# Fitting a nanobody to a bacterial immunity protein

The starting design is a 122-residue nanobody that sits against an immunity protein from Gammaproteobacteria, using all three CDR loops and part of its framework. Every structure and binding effect here comes from computation, so none should be taken as an experimental result.

Target sequence: MIDFQTMFEKESVSDIVSFFAGSAKGIGYPQLDNFFVRYRFDVIGDGELLEVFDDLLKSGVVEWGEKMLVKKGPNWKEPQFVIEKKYGS

Starting design: QVQLQESGGGLVQAGGSLRLSCAASGNIFIIIGMGWYRQAPGKEREFVAGINRLGQTTYADSVKGRFTISRDNAKNTVYLQMNSLKPEDTAVYYCAVIARLVGPGGRTYEYWGQGTQVTVSS

Residues are numbered sequentially along each chain, not by an antibody scheme. In the middle of the site, binder I32, N52 and I98 meet the target's W64, with I32 also reaching target Y29 and L50, and I98 reaching target P30 and M68. On one side, binder R53 forms a salt bridge with target D54. On another, binder T108 hydrogen-bonds to target D33. Framework residues Y37 and F47 meet the target's loop at K67.

Each step is compared with the reference, the best design so far, and mutations are always in the binder.

## The loops around the target's W64

What is the verdict on N52→Y with T108→V: a help, a hindrance or neither? A large hindrance, by prediction. In the reference, N52 in CDR2 rests on target W64, and T108 in CDR3 hydrogen-bonds to target D33. Valine has threonine's shape without its hydroxyl, which may matter beside an acid. The variant has no reliable pose in which to check that.

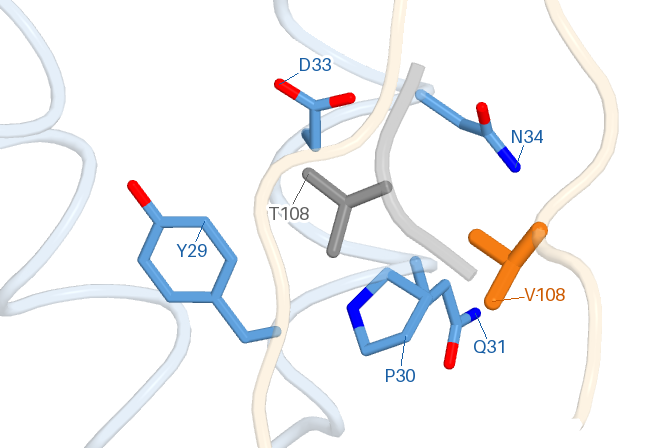
T108→V near target Y29, P30 and D33, with the old side chain in gray, the new one in orange and the target in blue. In every panel, a dashed line is a polar contact in that particular model; the text counts only contacts that most of the models share.

If we swap in G33→F, A96→V and I98→W, does the binder hold on differently? Yes, its predicted hold is far weaker. G33 in CDR1 and A96 in CDR3 only graze target M68, while I98 packs against it. All three mutations add bulk near the same residue, so crowding plausibly explains why no convincing complex forms.

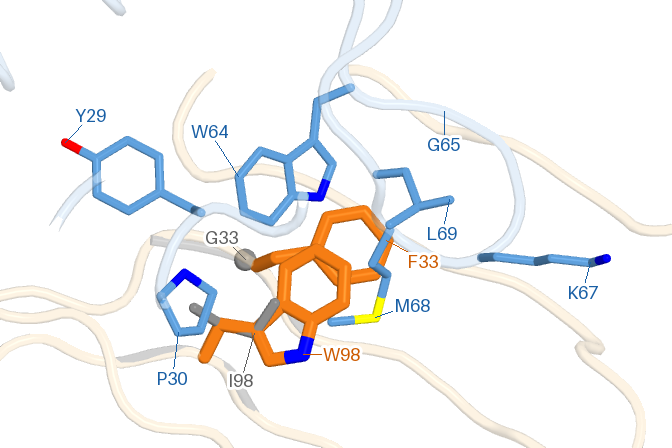
I98→W and G33→F, overlaid on the reference pose near target P30, W64 and M68.

Is N52→F with I98→M an upgrade on the reference? No, it is a steep predicted downgrade. Both original residues touch target W64, and the variant's placement is uncertain. Methionine is still hydrophobic but lacks isoleucine's branched shape, though its effect can't be separated from the phenylalanine's.

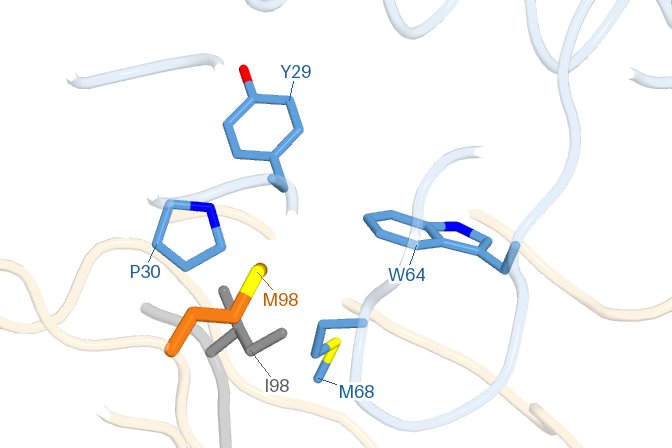
I98→M beside target Y29, P30, W64 and M68.

Does combining N52→Y, R53→S and T108→S weaken binding? Yes, greatly, in the model. Y52 reaches beyond target W64 to F53 and L57, and binder R100 gains a salt bridge with target D33 and packing on I44. However, S53 loses the salt bridge to target D54, and S108 loses the hydrogen bonds to D33 and the packing on Y29. Those losses seem to outweigh the gains.

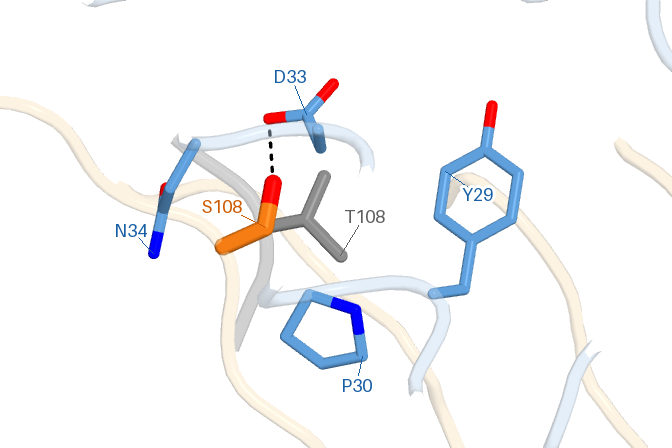
T108→S beside target Y29, P30, D33 and N34.

## CDR1 and the patch around the target's M68

Would M34→E with I98→V make the binder better? Probably not; it is predicted to be much worse. The binder shifts to a different pose. M34 in CDR1 brushes target M68, whereas E34 makes no lasting contact, and the shorter V98 keeps target M68 but loses P30 and W64. Position 34 usually faces a nanobody's core, so a charge there could also disturb the fold.

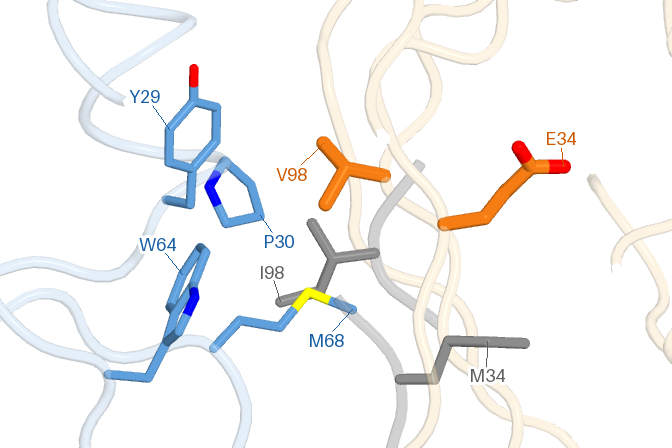
I98→V and M34→E with target P30, W64 and M68.

Do I32→V and Y109→M help, hinder or do neither? They are predicted to hinder badly, leaving no dependable pose. I32 in CDR1 spans target Y29, L50 and W64, while Y109 in CDR3 only skims target P30. Valine is a carbon smaller and may not fill that space, but the second mutation could contribute too.

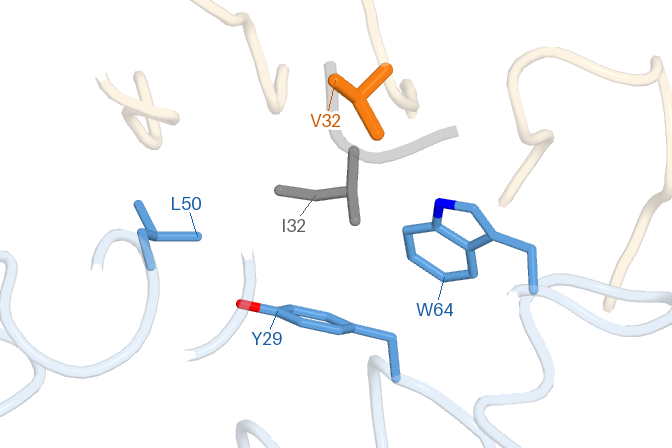
I32→V among target Y29, L50 and W64.

With G33→N, G35→R and E110→K swapped in, does the grip change? Yes, the computed grip is far poorer. Both CDR1 glycines and CDR3's E110 lie in light contact with target M68. The variant has no clear placement, and large polar or charged groups may simply suit this hydrophobic patch poorly.

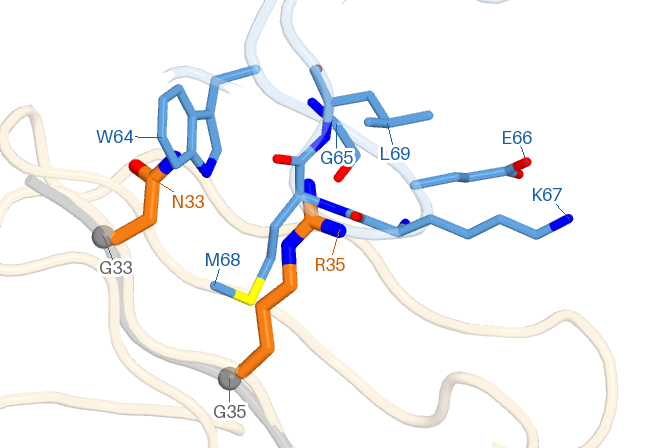
G35→R and G33→N, overlaid on the reference pose near target W64, K67 and M68.

Is the set G35→R, L54→K and I98→F an upgrade? No, it is a major predicted downgrade, without a trustworthy pose. Binder L54 in CDR2 packs on target L57 and K58, so lysine there could face a like charge. Arginine and phenylalanine meanwhile add bulk where G35 and I98 meet target M68.

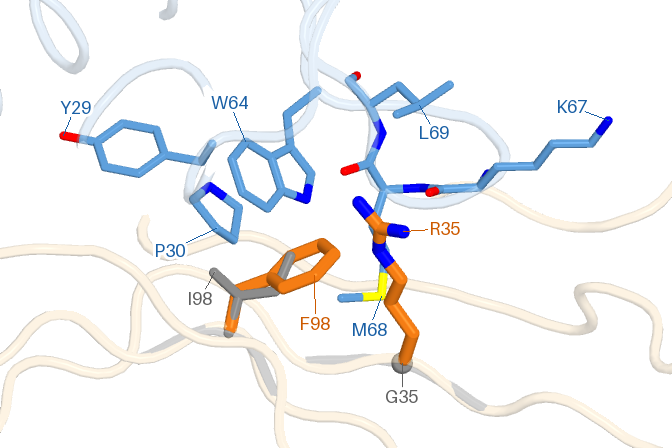
I98→F and G35→R, overlaid on the reference pose near target P30, W64 and M68.

Do G35→A, L54→F and I98→P weaken binding? Yes, the prediction falls sharply, and the binder finds no settled position. Alanine adds only a methyl near target M68, and phenylalanine enlarges the residue facing target L57. Proline shortens I98's reach and constrains the CDR3 backbone. Any of these could be responsible.

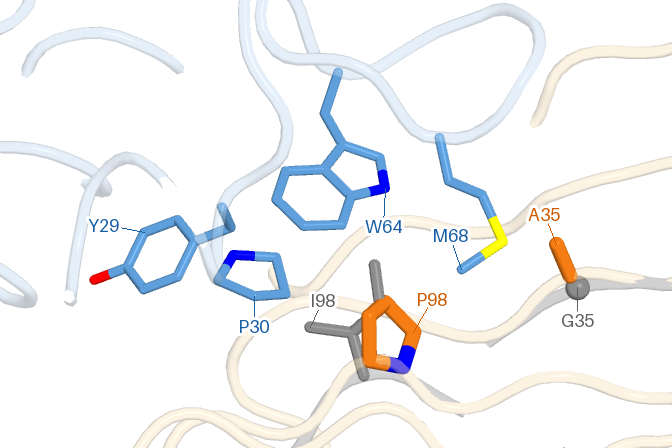
I98→P and G35→A, overlaid on the reference pose near target P30, W64 and M68.

## CDR3 against the target's P30

Would I98→Y with E110→N improve the binder? Probably not; predicted binding is far worse, and the pose is unresolved. I98 packs on target P30, W64 and M68, while E110 merely brushes P30 and M68. A broad ring with a polar tip may fit poorly where a compact isoleucine sits.

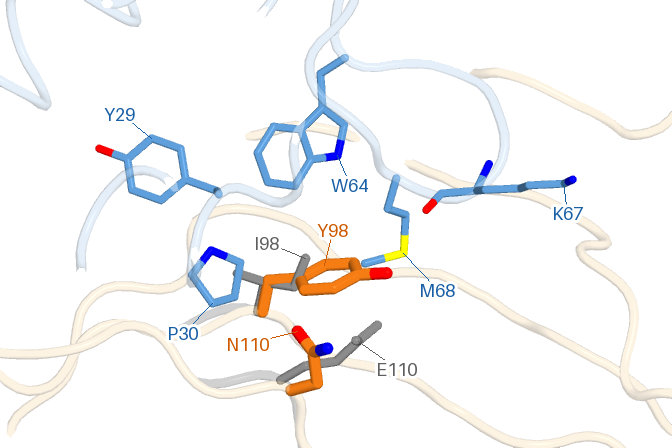
I98→Y and E110→N, overlaid on the reference pose near target P30, W64 and M68.

What is the verdict on I98→V with T108→L? A severe hindrance, the model says, with no credible complex. Both original residues pack on target P30. Valine trims one of them, and leucine replaces the other with a larger side chain that cannot hydrogen-bond to target D33. Hydrophobicity alone seems insufficient here.

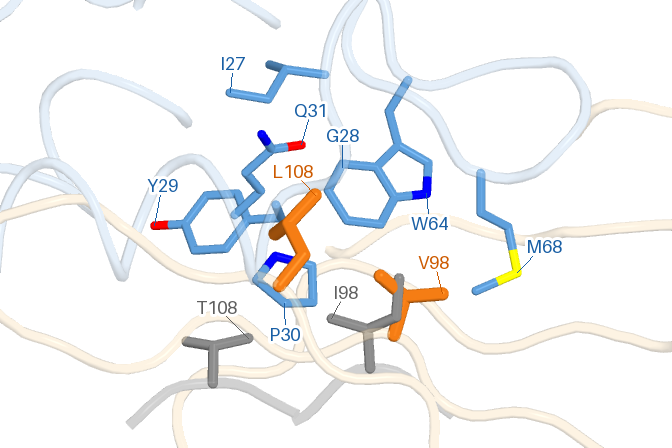
T108→L and I98→V, overlaid on the reference pose near target Y29, P30 and W64.

If we swap in R53→S, I98→V and R100→L, does the hold change? Yes, it is expected to loosen drastically. The variant, which can't be placed with confidence, lacks the arginine that pairs with target D54 and another that grazes target I44. Losing that salt bridge while shrinking I98 is a plausible cause.

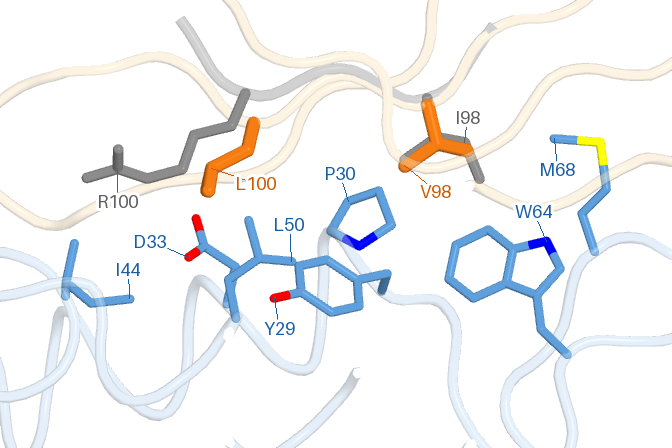
I98→V and R100→L, overlaid on the reference pose near target P30, D33, I44 and M68.

## CDR2 and its neighbors along the target's helices

Is the combination N52→Y, Q56→E and Y109→E an upgrade? Yes, it is a predicted upgrade, and it becomes the reference. Where N52 meets only target W64, Y52 also packs on F53 and L57 and hydrogen-bonds to D54. E56 in CDR2 firms up a faint contact with target L57, while E109 still only skims target P30. Binder L54 gains packing on target D54, though binder D61 comes near the like-charged target E66.

Tyrosine also appears in two failed variants, but this time R53 and T108 are intact. That suggests it can work alongside those polar anchors, although no step isolates its contribution.

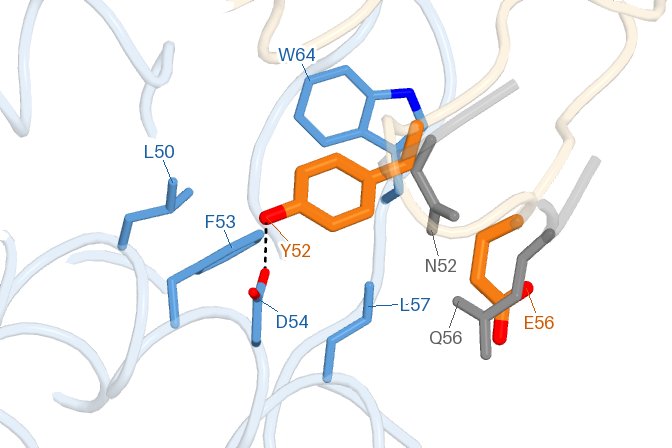
N52→Y and Q56→E beside target F53, D54, L57 and W64.

Do Y52→W, Y59→F and R100→T weaken binding? Yes, heavily, by prediction, and no firm pose remains. Tryptophan is bulkier and lacks the hydroxyl Y52 can offer target D54. Threonine cannot keep the salt bridge R100 makes with target D33 in this reference. Y59, in CDR2, has only a marginal contact with target E66 to lose.

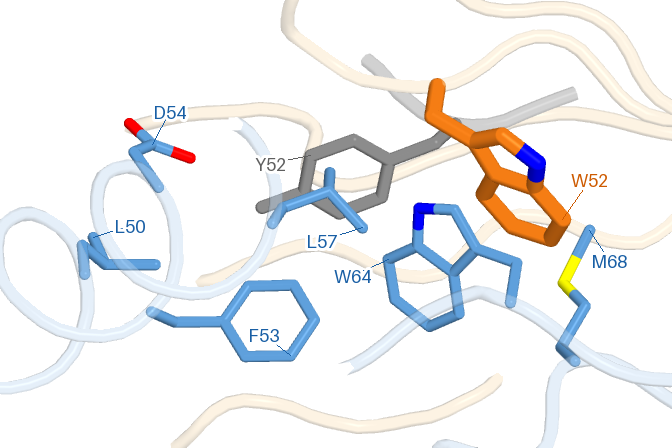
Y52→W among target F53, D54, L57 and W64.

Would G50→N with R107→K make the binder better? Probably not; its modelled binding is far worse and its placement doubtful. Binder G50 in CDR2 lies close to target W64 and M68, perhaps leaving little room for a side chain. R107 in CDR3 hydrogen-bonds to target N34, and lysine keeps its charge but not its geometry.

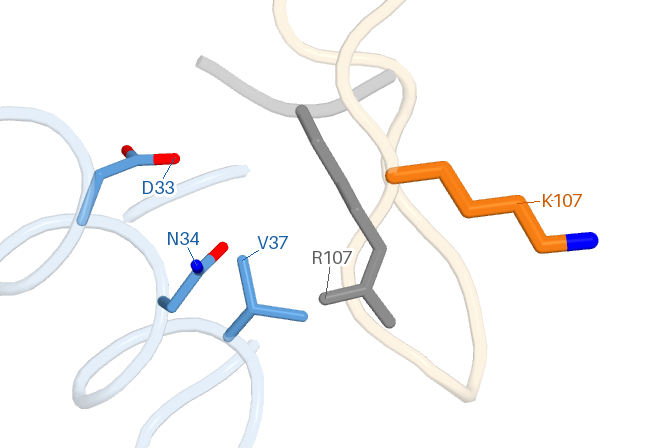
R107→K beside target D33, N34 and V37.

Are L54→E, E56→M and R107→S a help, a hindrance or neither? A large predicted hindrance, with no reliable pose. Binder L54 packs on target D54, so glutamate could set acid against acid. Methionine changes the residue lying on target L57, and serine is probably too short to keep R107's bond to target N34.

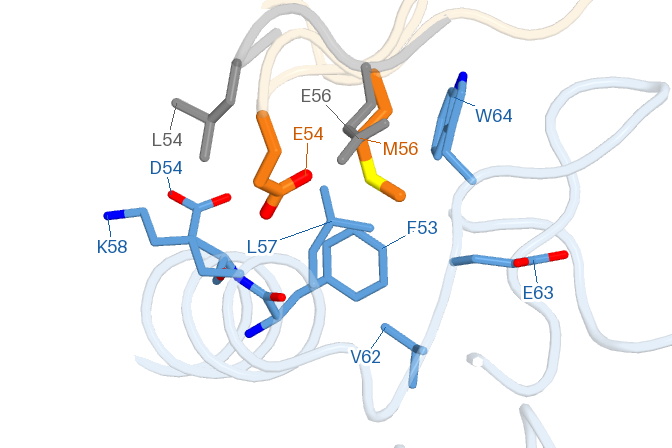
E56→M and L54→E, overlaid on the reference pose near target D54, L57 and K58.

Does swapping in I30→L, G35→P and Y52→S change the hold? Yes, the computed hold is much weaker. In CDR1, L30 keeps I30's packing on target L50, and P35 presses more closely than glycine on target M68. But S52 only grazes target D54, losing tyrosine's packing and hydrogen bond, and binder Y37 loses its bond to the target's K67 backbone. These losses likely dominate.

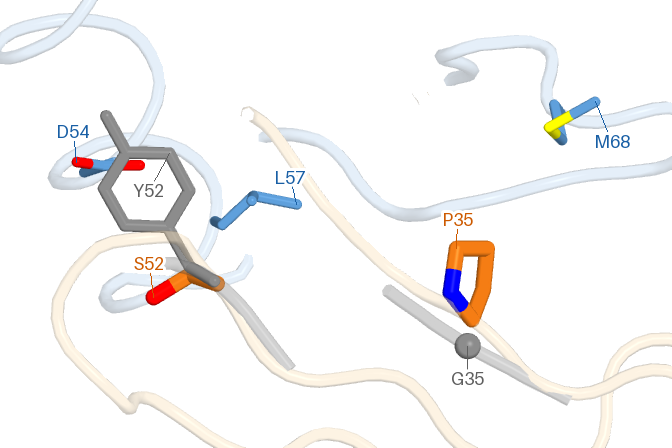
Y52→S and G35→P near target D54, L57 and M68, with the reference laid onto the variant's pose.

## CDR3 and CDR2 around the target's M68

Is V102→T with E110→L an upgrade? Yes, the prediction improves, and both CDR3 mutations join the reference. Position 102 has no stable target contact before or after. L110 still brushes target P30 but loses glutamate's light touch on M68, while binder Y37 gains packing on M68. Removing a charge near this hydrophobic patch may help, but the contacts don't clearly explain the gain.

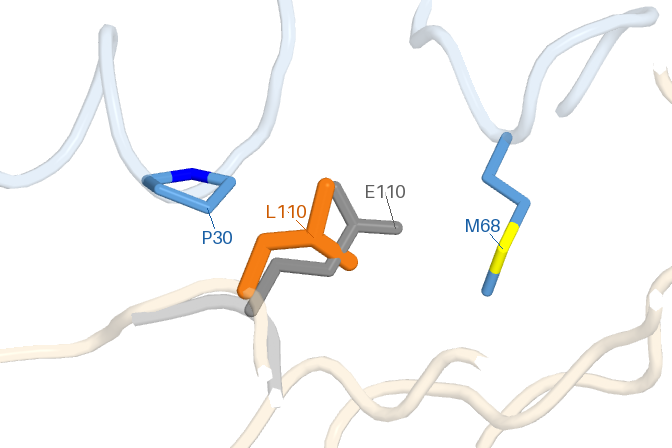
E110→L beside target P30 and M68.

Does Y52→V with I98→P weaken binding? Yes, the predicted loss is large, and the pose becomes uncertain. In this reference, Y52 packs on target W64 and M68, and I98 on target P30 and M68. Shrinking both probably leaves the middle of the interface underfilled.

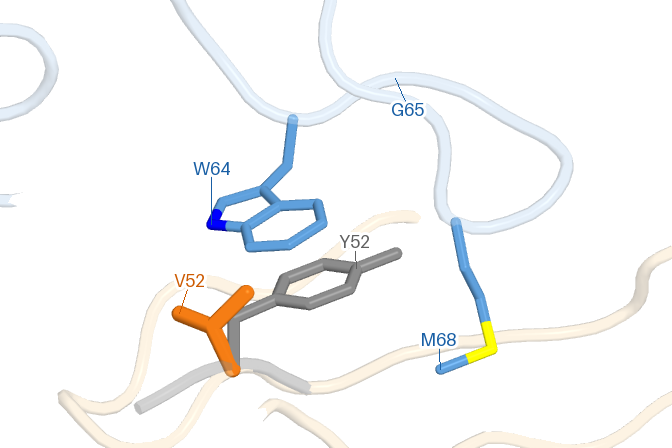
Y52→V, overlaid on the reference pose near target W64, G65 and M68.

## What this target wants

The best design overall carries N52→Y, Q56→E, V102→T, Y109→E and E110→L. It is predicted to bind far better than the start, with a confidently modelled interface.

Final design: QVQLQESGGGLVQAGGSLRLSCAASGNIFIIIGMGWYRQAPGKEREFVAGIYRLGETTYADSVKGRFTISRDNAKNTVYLQMNSLKPEDTAVYYCAVIARLTGPGGRTELYWGQGTQVTVSS

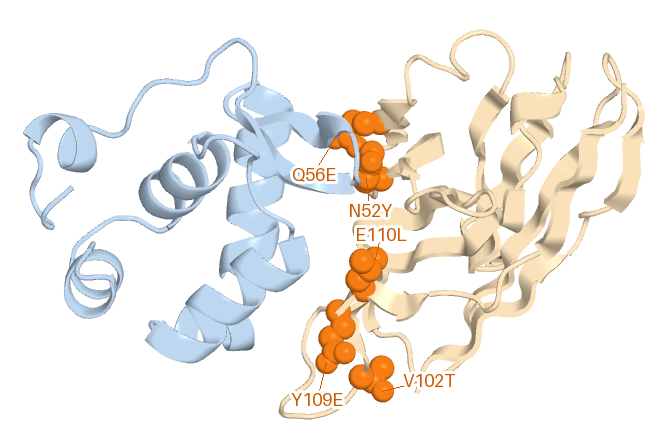
The final complex, with the target in pale blue, the binder in pale orange and the side chains that differ from the start as orange spheres.

The predictions favor a closely fitted hydrophobic center: binder I32 on target Y29 and W64, Y52 on W64 and M68, and I98 on P30 and M68. Binder Y37 and F47 add aromatic packing on target K67 and M68, with Y37 also bonding to the K67 backbone. Every variant that replaces I98 fares far worse, whether the new residue is larger or smaller, though each carries other mutations too.

Around that center, they favor arginine at binder 53 to pair with target D54, threonine at 108 to hydrogen-bond with target D33, and an uncharged leucine at 54 against target L57 and K58. Binder R100, which ends up bonded to the target's I44 backbone, and R107 also look worth keeping.

Since mutations always come in groups, the cautions are inferences: avoid replacing the binder's glycines at 33, 35 and 50, putting a charge at 34, shrinking its central hydrophobic residues, or giving up its polar contacts with the target's two aspartates, D33 and D54.